# Changes to a minibinder against a Pontibacter NuiA-like protein

The target was a sugar-non-specific nuclease inhibitor NuiA-like protein from Pontibacter. Its site combined helix and loop surfaces, mixing methionines with polar and charged side chains.

Target sequence: MDKALLQQELEKAAEGLLFMSETDAPLQFYYHETATAEPVDEELIATLAGKTAGKEVVTEDLTHFFRNMTNPHPDAGEEMLANAGKFQKLVATLQEHLTEVTVYKIQEQATKVLILGKTASGAIAGYETLVVET

The starting design was an 89-residue helical minibinder: SLLAIIAIRTIELQREEALRMYLEERRKGNAAAAKVLEQFLAISRDLLEQARRVLAAGDGEELDEEAETIYEDSAFSYRQMLKSVRRLQ

Here is the predicted structure of the unmutated complex.
Amino acid sequence: MDKALLQQELEKAAEGLLFMSETDAPLQFYYHETATAEPVDEELIATLAGKTAGKEVVTEDLTHFFRNMTNPHPDAGEEMLANAGKFQKLVATLQEHLTEVTVYKIQEQATKVLILGKTASGAIAGYETLVVET
Amino acid sequence: SLLAIIAIRTIELQREEALRMYLEERRKGNAAAAKVLEQFLAISRDLLEQARRVLAAGDGEELDEEAETIYEDSAFSYRQMLKSVRRLQ
Repeated sequence: MDKALLQQELEKAAEGLLFMSETDAPLQFYYHETATAEPVDEELIATLAGKTAGKEVVTEDLTHFFRNMTNPHPDAGEEMLANAGKFQKLVATLQEHLTEVTVYKIQEQATKVLILGKTASGAIAGYETLVVET
Repeated sequence: SLLAIIAIRTIELQREEALRMYLEERRKGNAAAAKVLEQFLAISRDLLEQARRVLAAGDGEELDEEAETIYEDSAFSYRQMLKSVRRLQ
């Protein structure tokens, strides 16, 4: 799948959704063309995030990261329950088009979060969002 | 586990504040805000029961991870409740 088609699918899945934390933030398409054999490590991720080298990068499993949005408690409000299916489809869309999808959290005052996997062509793609937790 | 004790205490404090807010919104006649608070009290009751079961099960890495997740889930639910109540005031 070329970049344009991938972007269309991922943006469609994220349409109207906000990642819920203390502040709600959109899920913005992310793409990085790689040289063949370039490893994906914490230093590459920090560089891709545009942060100073040495920033702490913490990882999280994709489904664990989204658990409160894809699987809200039955007593959650109607808006949260209504969005659960859309978040489930967003996670499924990531897993359909990408491999090794992992959440990378770059720890700062407002945490920059990269949700990234590998494309069939060896590029890095997914979403970028912002998380505020106090 | 220490994490389970921390989760239990945190949830208890969140529930105390939520109950206080619930009674106030009920007194004001704000049924929508009271409903949001009632939903949080139901969610946090289940999380508190889960944290207590983890505490009773003992210690271990898997139990510590479970306690941390319960703590985070309660913090998420509490923050979403506060955001919703603020919109309704």

On the target, helices supplied H64, R67, N68, M69, E79 and M80, while loops supplied M20, S21, E22, D24, H73, D75, A76 and G77. All structures and outcomes described here were computed rather than measured. Each variant was made from and compared with the best design so far, called the reference.

## L63D and Q80E

L63D with Q80E in the binder was expected to lower affinity sharply. In helix 3, L63 had no stable target contact, whereas Q80 hydrogen-bonded to the backbone of target S21 and lay against target M80. The variant could not be placed reliably on the target. Glutamate lacks glutamine's hydrogen-bond donor, which may have mattered, although L63D could also have disturbed the binder's fold.

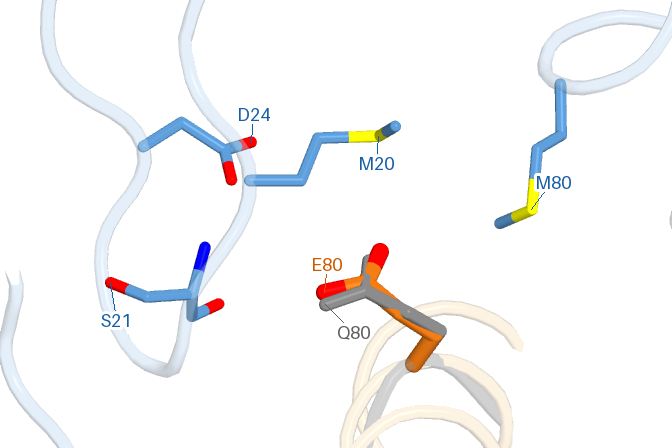
Q80E overlaid on the reference pose near target M20, S21, D24 and M80, with the old side chain gray, the new one orange and target residues blue. Throughout, dashed lines are the polar contacts of just the one model drawn; the text goes by what most predictions agree on, which may be fewer bonds.

## D46H and E72N

The predicted effect of D46H with E72N was much weaker binding. In helix 2, the binder's D46 had hydrogen-bonded to target H73, and histidine merely rested against that residue. In helix 3, E72 had formed a salt bridge with target R67, which the shorter, neutral asparagine only grazed. These losses probably outweighed any relief from removing a negative charge near target D75.

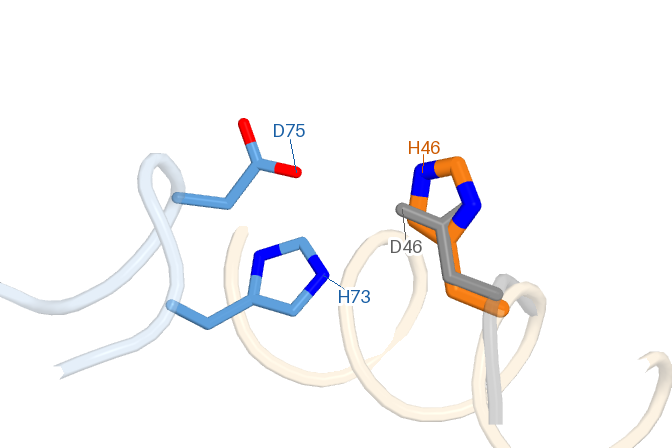
D46H beside target H73 and D75.

## F76Y and R79E

The F76Y and R79E variant was predicted to bind far less tightly than the reference. The binder's F76 had nestled among target M20, N68 and M80, and R79 had touched target E133. No dependable binding arrangement emerged. A hydroxyl among methionines and a carboxylate near glutamate were both plausible liabilities.

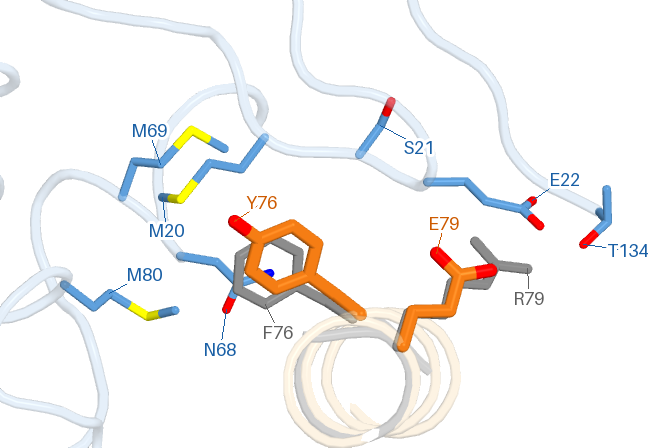
F76Y and R79E overlaid on the reference pose, with target M20, S21, E22, N68, M69, M80 and T134.

## E65A and R79V

For the E65A and R79V variant, the computed strength of binding grew. Binder position 65, in helix 3, made no lasting target contact before or after. At position 79, valine lay against target E22, where arginine had reached target E133. A compact side chain may have fitted better beside this loop, or alanine may have steadied the helix, but their effects were not separated. Both changes were carried forward in the new reference.

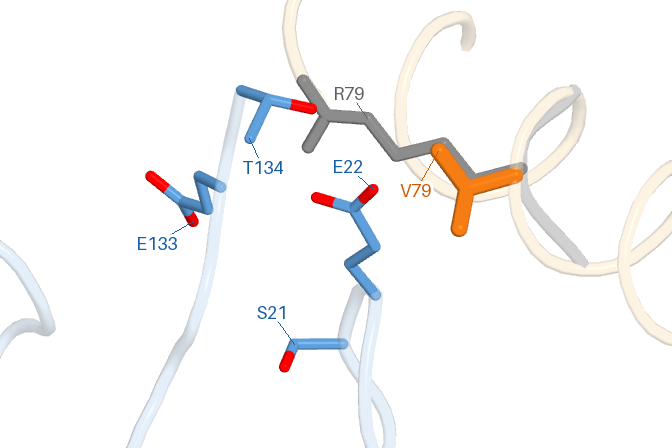
R79V with target S21, E22, E133 and T134.

## I43L and F76D

Against the reference, I43L with F76D was predicted to give a far poorer binder. I43, in helix 2, had leaned on target H73 and D75, and the reference's F76 contacted target M20, N68, M69 and M80. The variant's placement was uncertain. Putting a small, charged side chain among methionines was probably costly, though I43L may have contributed.

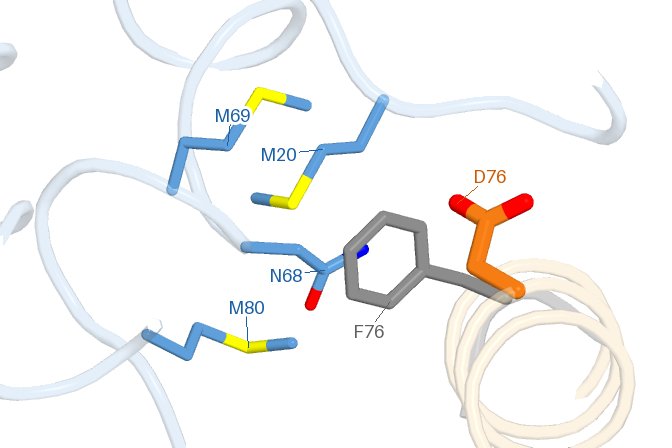
F76D overlaid on the reference pose, with target M20, N68, M69 and M80.

## V79L and Q80E

V79L with Q80E was expected to reduce affinity greatly. The binder's V79 had touched target E22 and its Q80 had bonded to the target S21 backbone, but the new complex was too uncertain to assign contacts. This second setback involving Q80E suggested that the neutral amide mattered, although each came with a companion change.

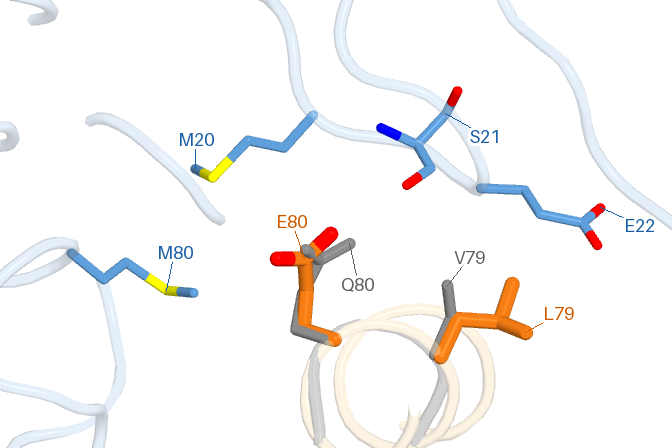
V79L and Q80E overlaid on the reference pose, with target M20, S21, E22 and M80.

## F76W and Q80R

The predicted effect of F76W with Q80R was weaker binding. Tryptophan stayed against target N68 and M80 and hydrogen-bonded to the target M20 backbone, but lost phenylalanine's contact with target M69. Arginine kept the bond to target S21, traded contact with target M80 for M20, and formed a salt bridge with target D24. Meanwhile the binder's K83 lost its own bond to the S21 backbone. The larger side chains may have disrupted more than their new interactions repaid.

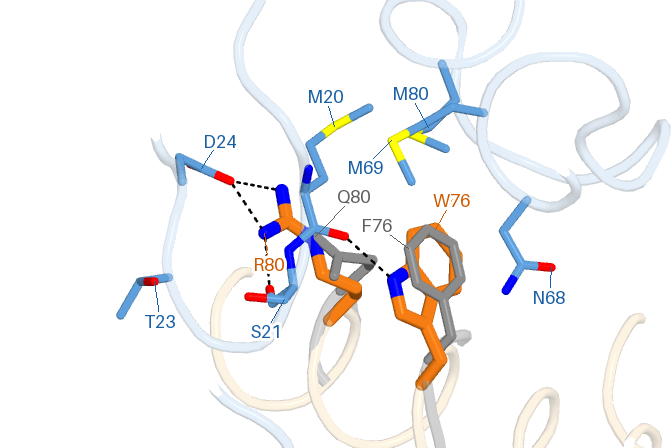
F76W and Q80R with target M20, S21, T23, D24, N68, M69 and M80.

## I43N and F76L

The I43N and F76L variant was modelled as binding much less tightly, with no trustworthy position on the target. Asparagine put a polar group where isoleucine had met target H73 and D75. Leucine remained hydrophobic but offered less surface than the ring that had sat among the target's methionines. Either could have loosened the packing.

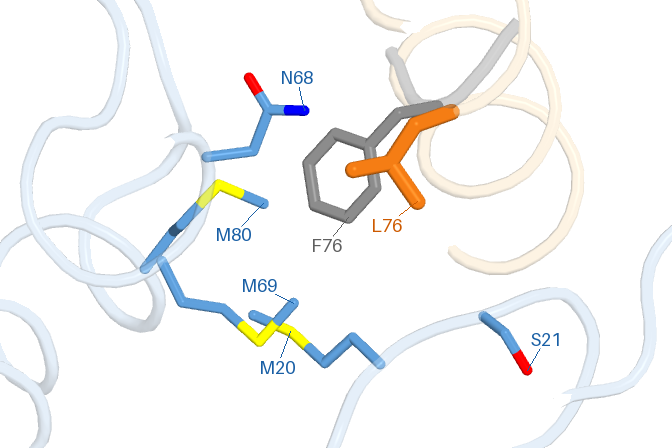
F76L overlaid on the reference pose, with target M20, S21, N68, M69 and M80.

## L3M and L23E

With L3M and L23E, the predicted strength of binding increased. Both positions lay in the binder's helix 1, and neither consistently touched the target before or after, so the contacts did not explain the gain. This variant became the reference, retaining E65A and R79V.

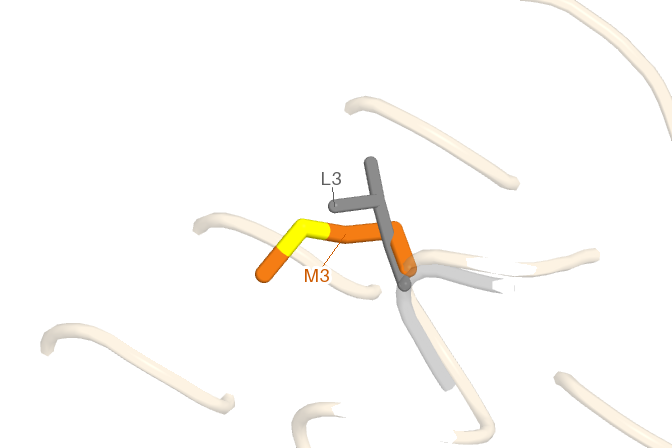
L3M, with no target residue close enough to draw.

## E25L and Y78F

E25L with Y78F was predicted to leave the binder about as good as the reference. Position 25 in helix 1 and position 78 in helix 3 had no regular target partner in either form, consistent with their tolerating the loss of polar groups. Neither change was kept.

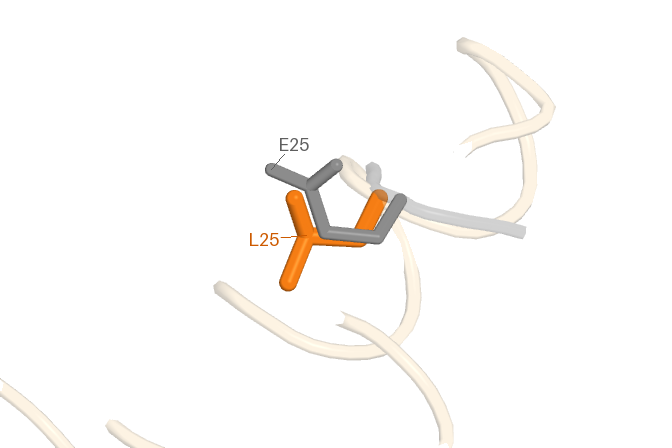
E25L, with no target residue in drawing range.

## I43A and E72Q

I43A with E72Q was expected to lower affinity substantially. Alanine still touched target H73 but lost isoleucine's contact with target D75. Glutamine hydrogen-bonded to target R67 in place of glutamate's salt bridge. Together with the earlier E72N variant, this suggested that charge mattered at binder position 72, although reduced packing at 43 could also account for this loss.

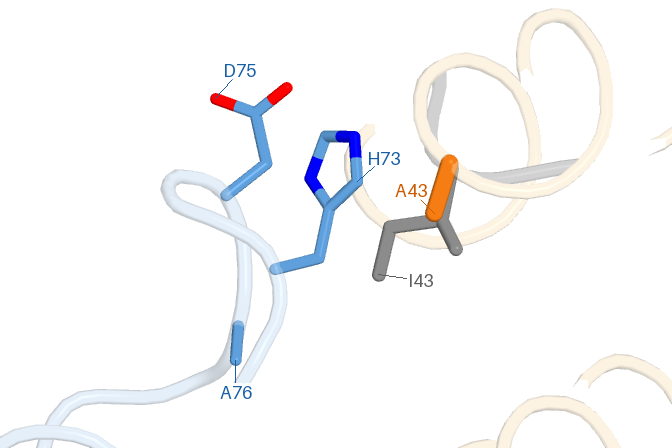
I43A beside target H73, D75 and A76.

## S1N and Y78F

The predicted effect of S1N with Y78F was binding that was neither appreciably stronger nor weaker. Neither the binder's N-terminal residue nor position 78 engaged the target steadily, before or after. The tyrosine hydroxyl again appeared dispensable, and the reference stood.

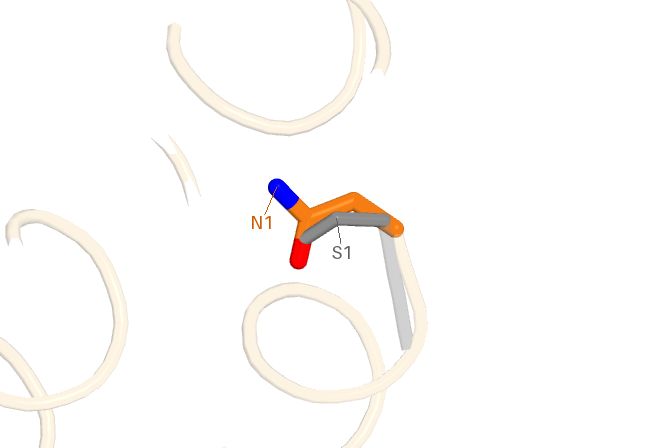
S1N, with no target residue near enough to show.

## F76W and Q80K

The F76W and Q80K variant was predicted to bind far less tightly than the reference. The original residues had contacted the target's methionine patch and S21 backbone, while their replacements could not be located with confidence. Tryptophan had fared less badly alongside arginine, perhaps because arginine offers more hydrogen-bonding options than lysine, though the reference had also changed since then.

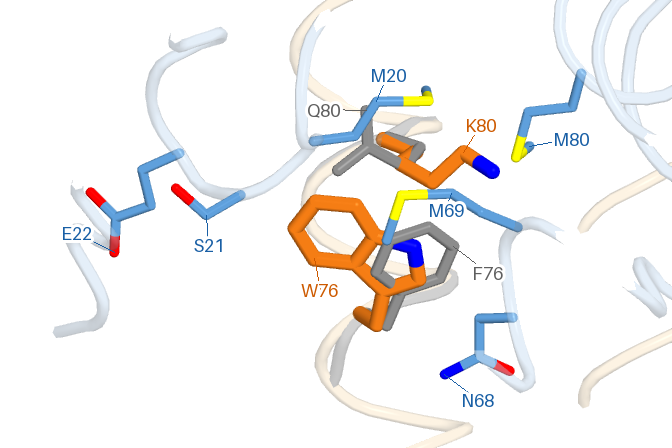
F76W and Q80K overlaid on the reference pose, with target M20, S21, E22, N68, M69 and M80.

## A32P and E68R

For the A32P and E68R variant, the computed strength of binding shrank. Neither binder position held a persistent target contact in either design, so the contacts offered no explanation. Proline may have strained helix 2, or the charge reversal in helix 3 may have been unfavorable.

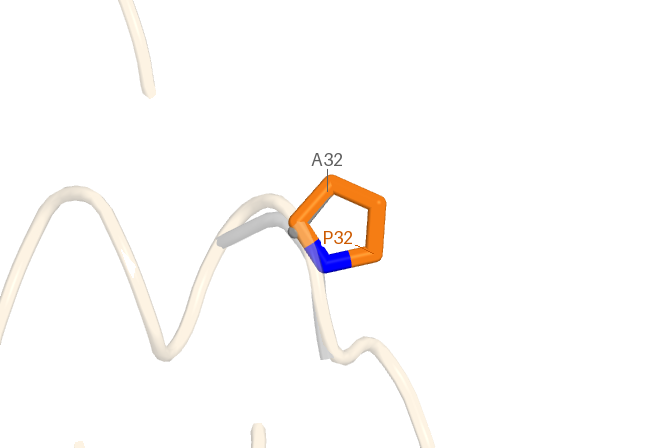
A32P, with no target residue close enough to draw.

## A18G and Q50A

Against the reference, A18G with Q50A was predicted to leave binding essentially unchanged. These positions, in binder helices 1 and 2, lacked stable target contacts with old or new residues. Glycine often destabilizes helices, but no clear cost appeared here. Neither change was retained.

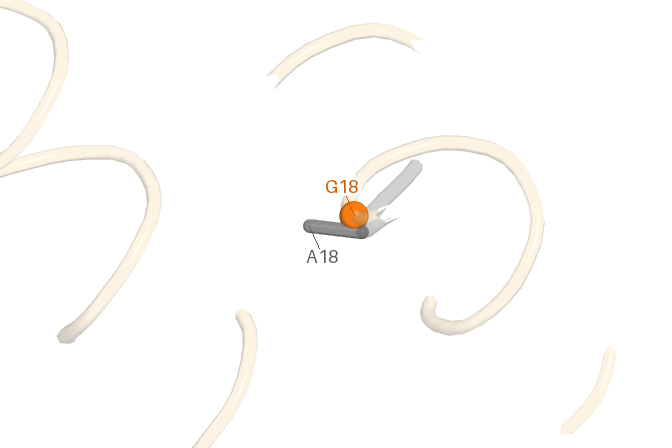
A18G, with no target residue in drawing range.

## F76D and K83H

F76D with K83H was expected to cut affinity severely, and no reliable complex was obtained. Aspartate again replaced the ring facing the target's methionines. The binder's K83 had bonded to the target S21 backbone and formed a salt bridge with target D24, a role that the shorter, mostly neutral histidine would probably fill poorly.

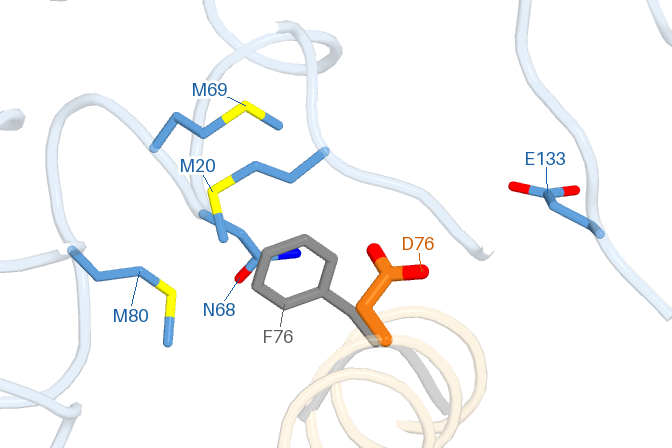
F76D overlaid on the reference pose, with target M20, N68, M69, M80 and E133.

## The design with L3M, L23E, E65A and R79V

The best design overall carried L3M, L23E, E65A and R79V. It was predicted to bind far better than the start, with a confidently modelled interface, although V79 was the only new residue in steady contact with the target.

Final sequence: SLMAIIAIRTIELQREEALRMYEEERRKGNAAAAKVLEQFLAISRDLLEQARRVLAAGDGEELDAEAETIYEDSAFSYVQMLKSVRRLQ

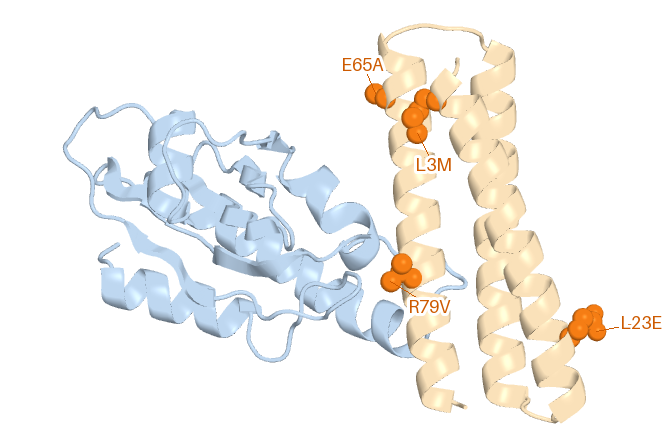
The final complex, with the target pale blue, the binder pale orange and the side chains of L3M, L23E, E65A and R79V as orange spheres.

## What this target wants from a binder

The predictions favored an interface carried mainly by binder helix 3, with phenylalanine at 76 against target M20, N68, M69 and M80. On one side, the binder's acidic E72 and D73 paired with target R67, and its T69 hydrogen-bonded to target H64, though 69 and 73 were never varied. On the other, the binder's neutral Q80 and positive K83 bonded to the target S21 backbone, K83 also paired with target D24, and a compact V79 met target E22. From helix 2, hydrophobic A42 and I43 covered the target loop bearing H73 and D75, while binder D46 hydrogen-bonded to H73.

The predictions disfavored every variant that replaced binder F76, Q80 or I43, neutralized E72, or put histidine at 46 or 83. Because changes came in pairs, these individual preferences remained inferences. Overall, the predictions favored preserving this aromatic center and its polar surroundings while varying positions at the edge of the interface or away from it.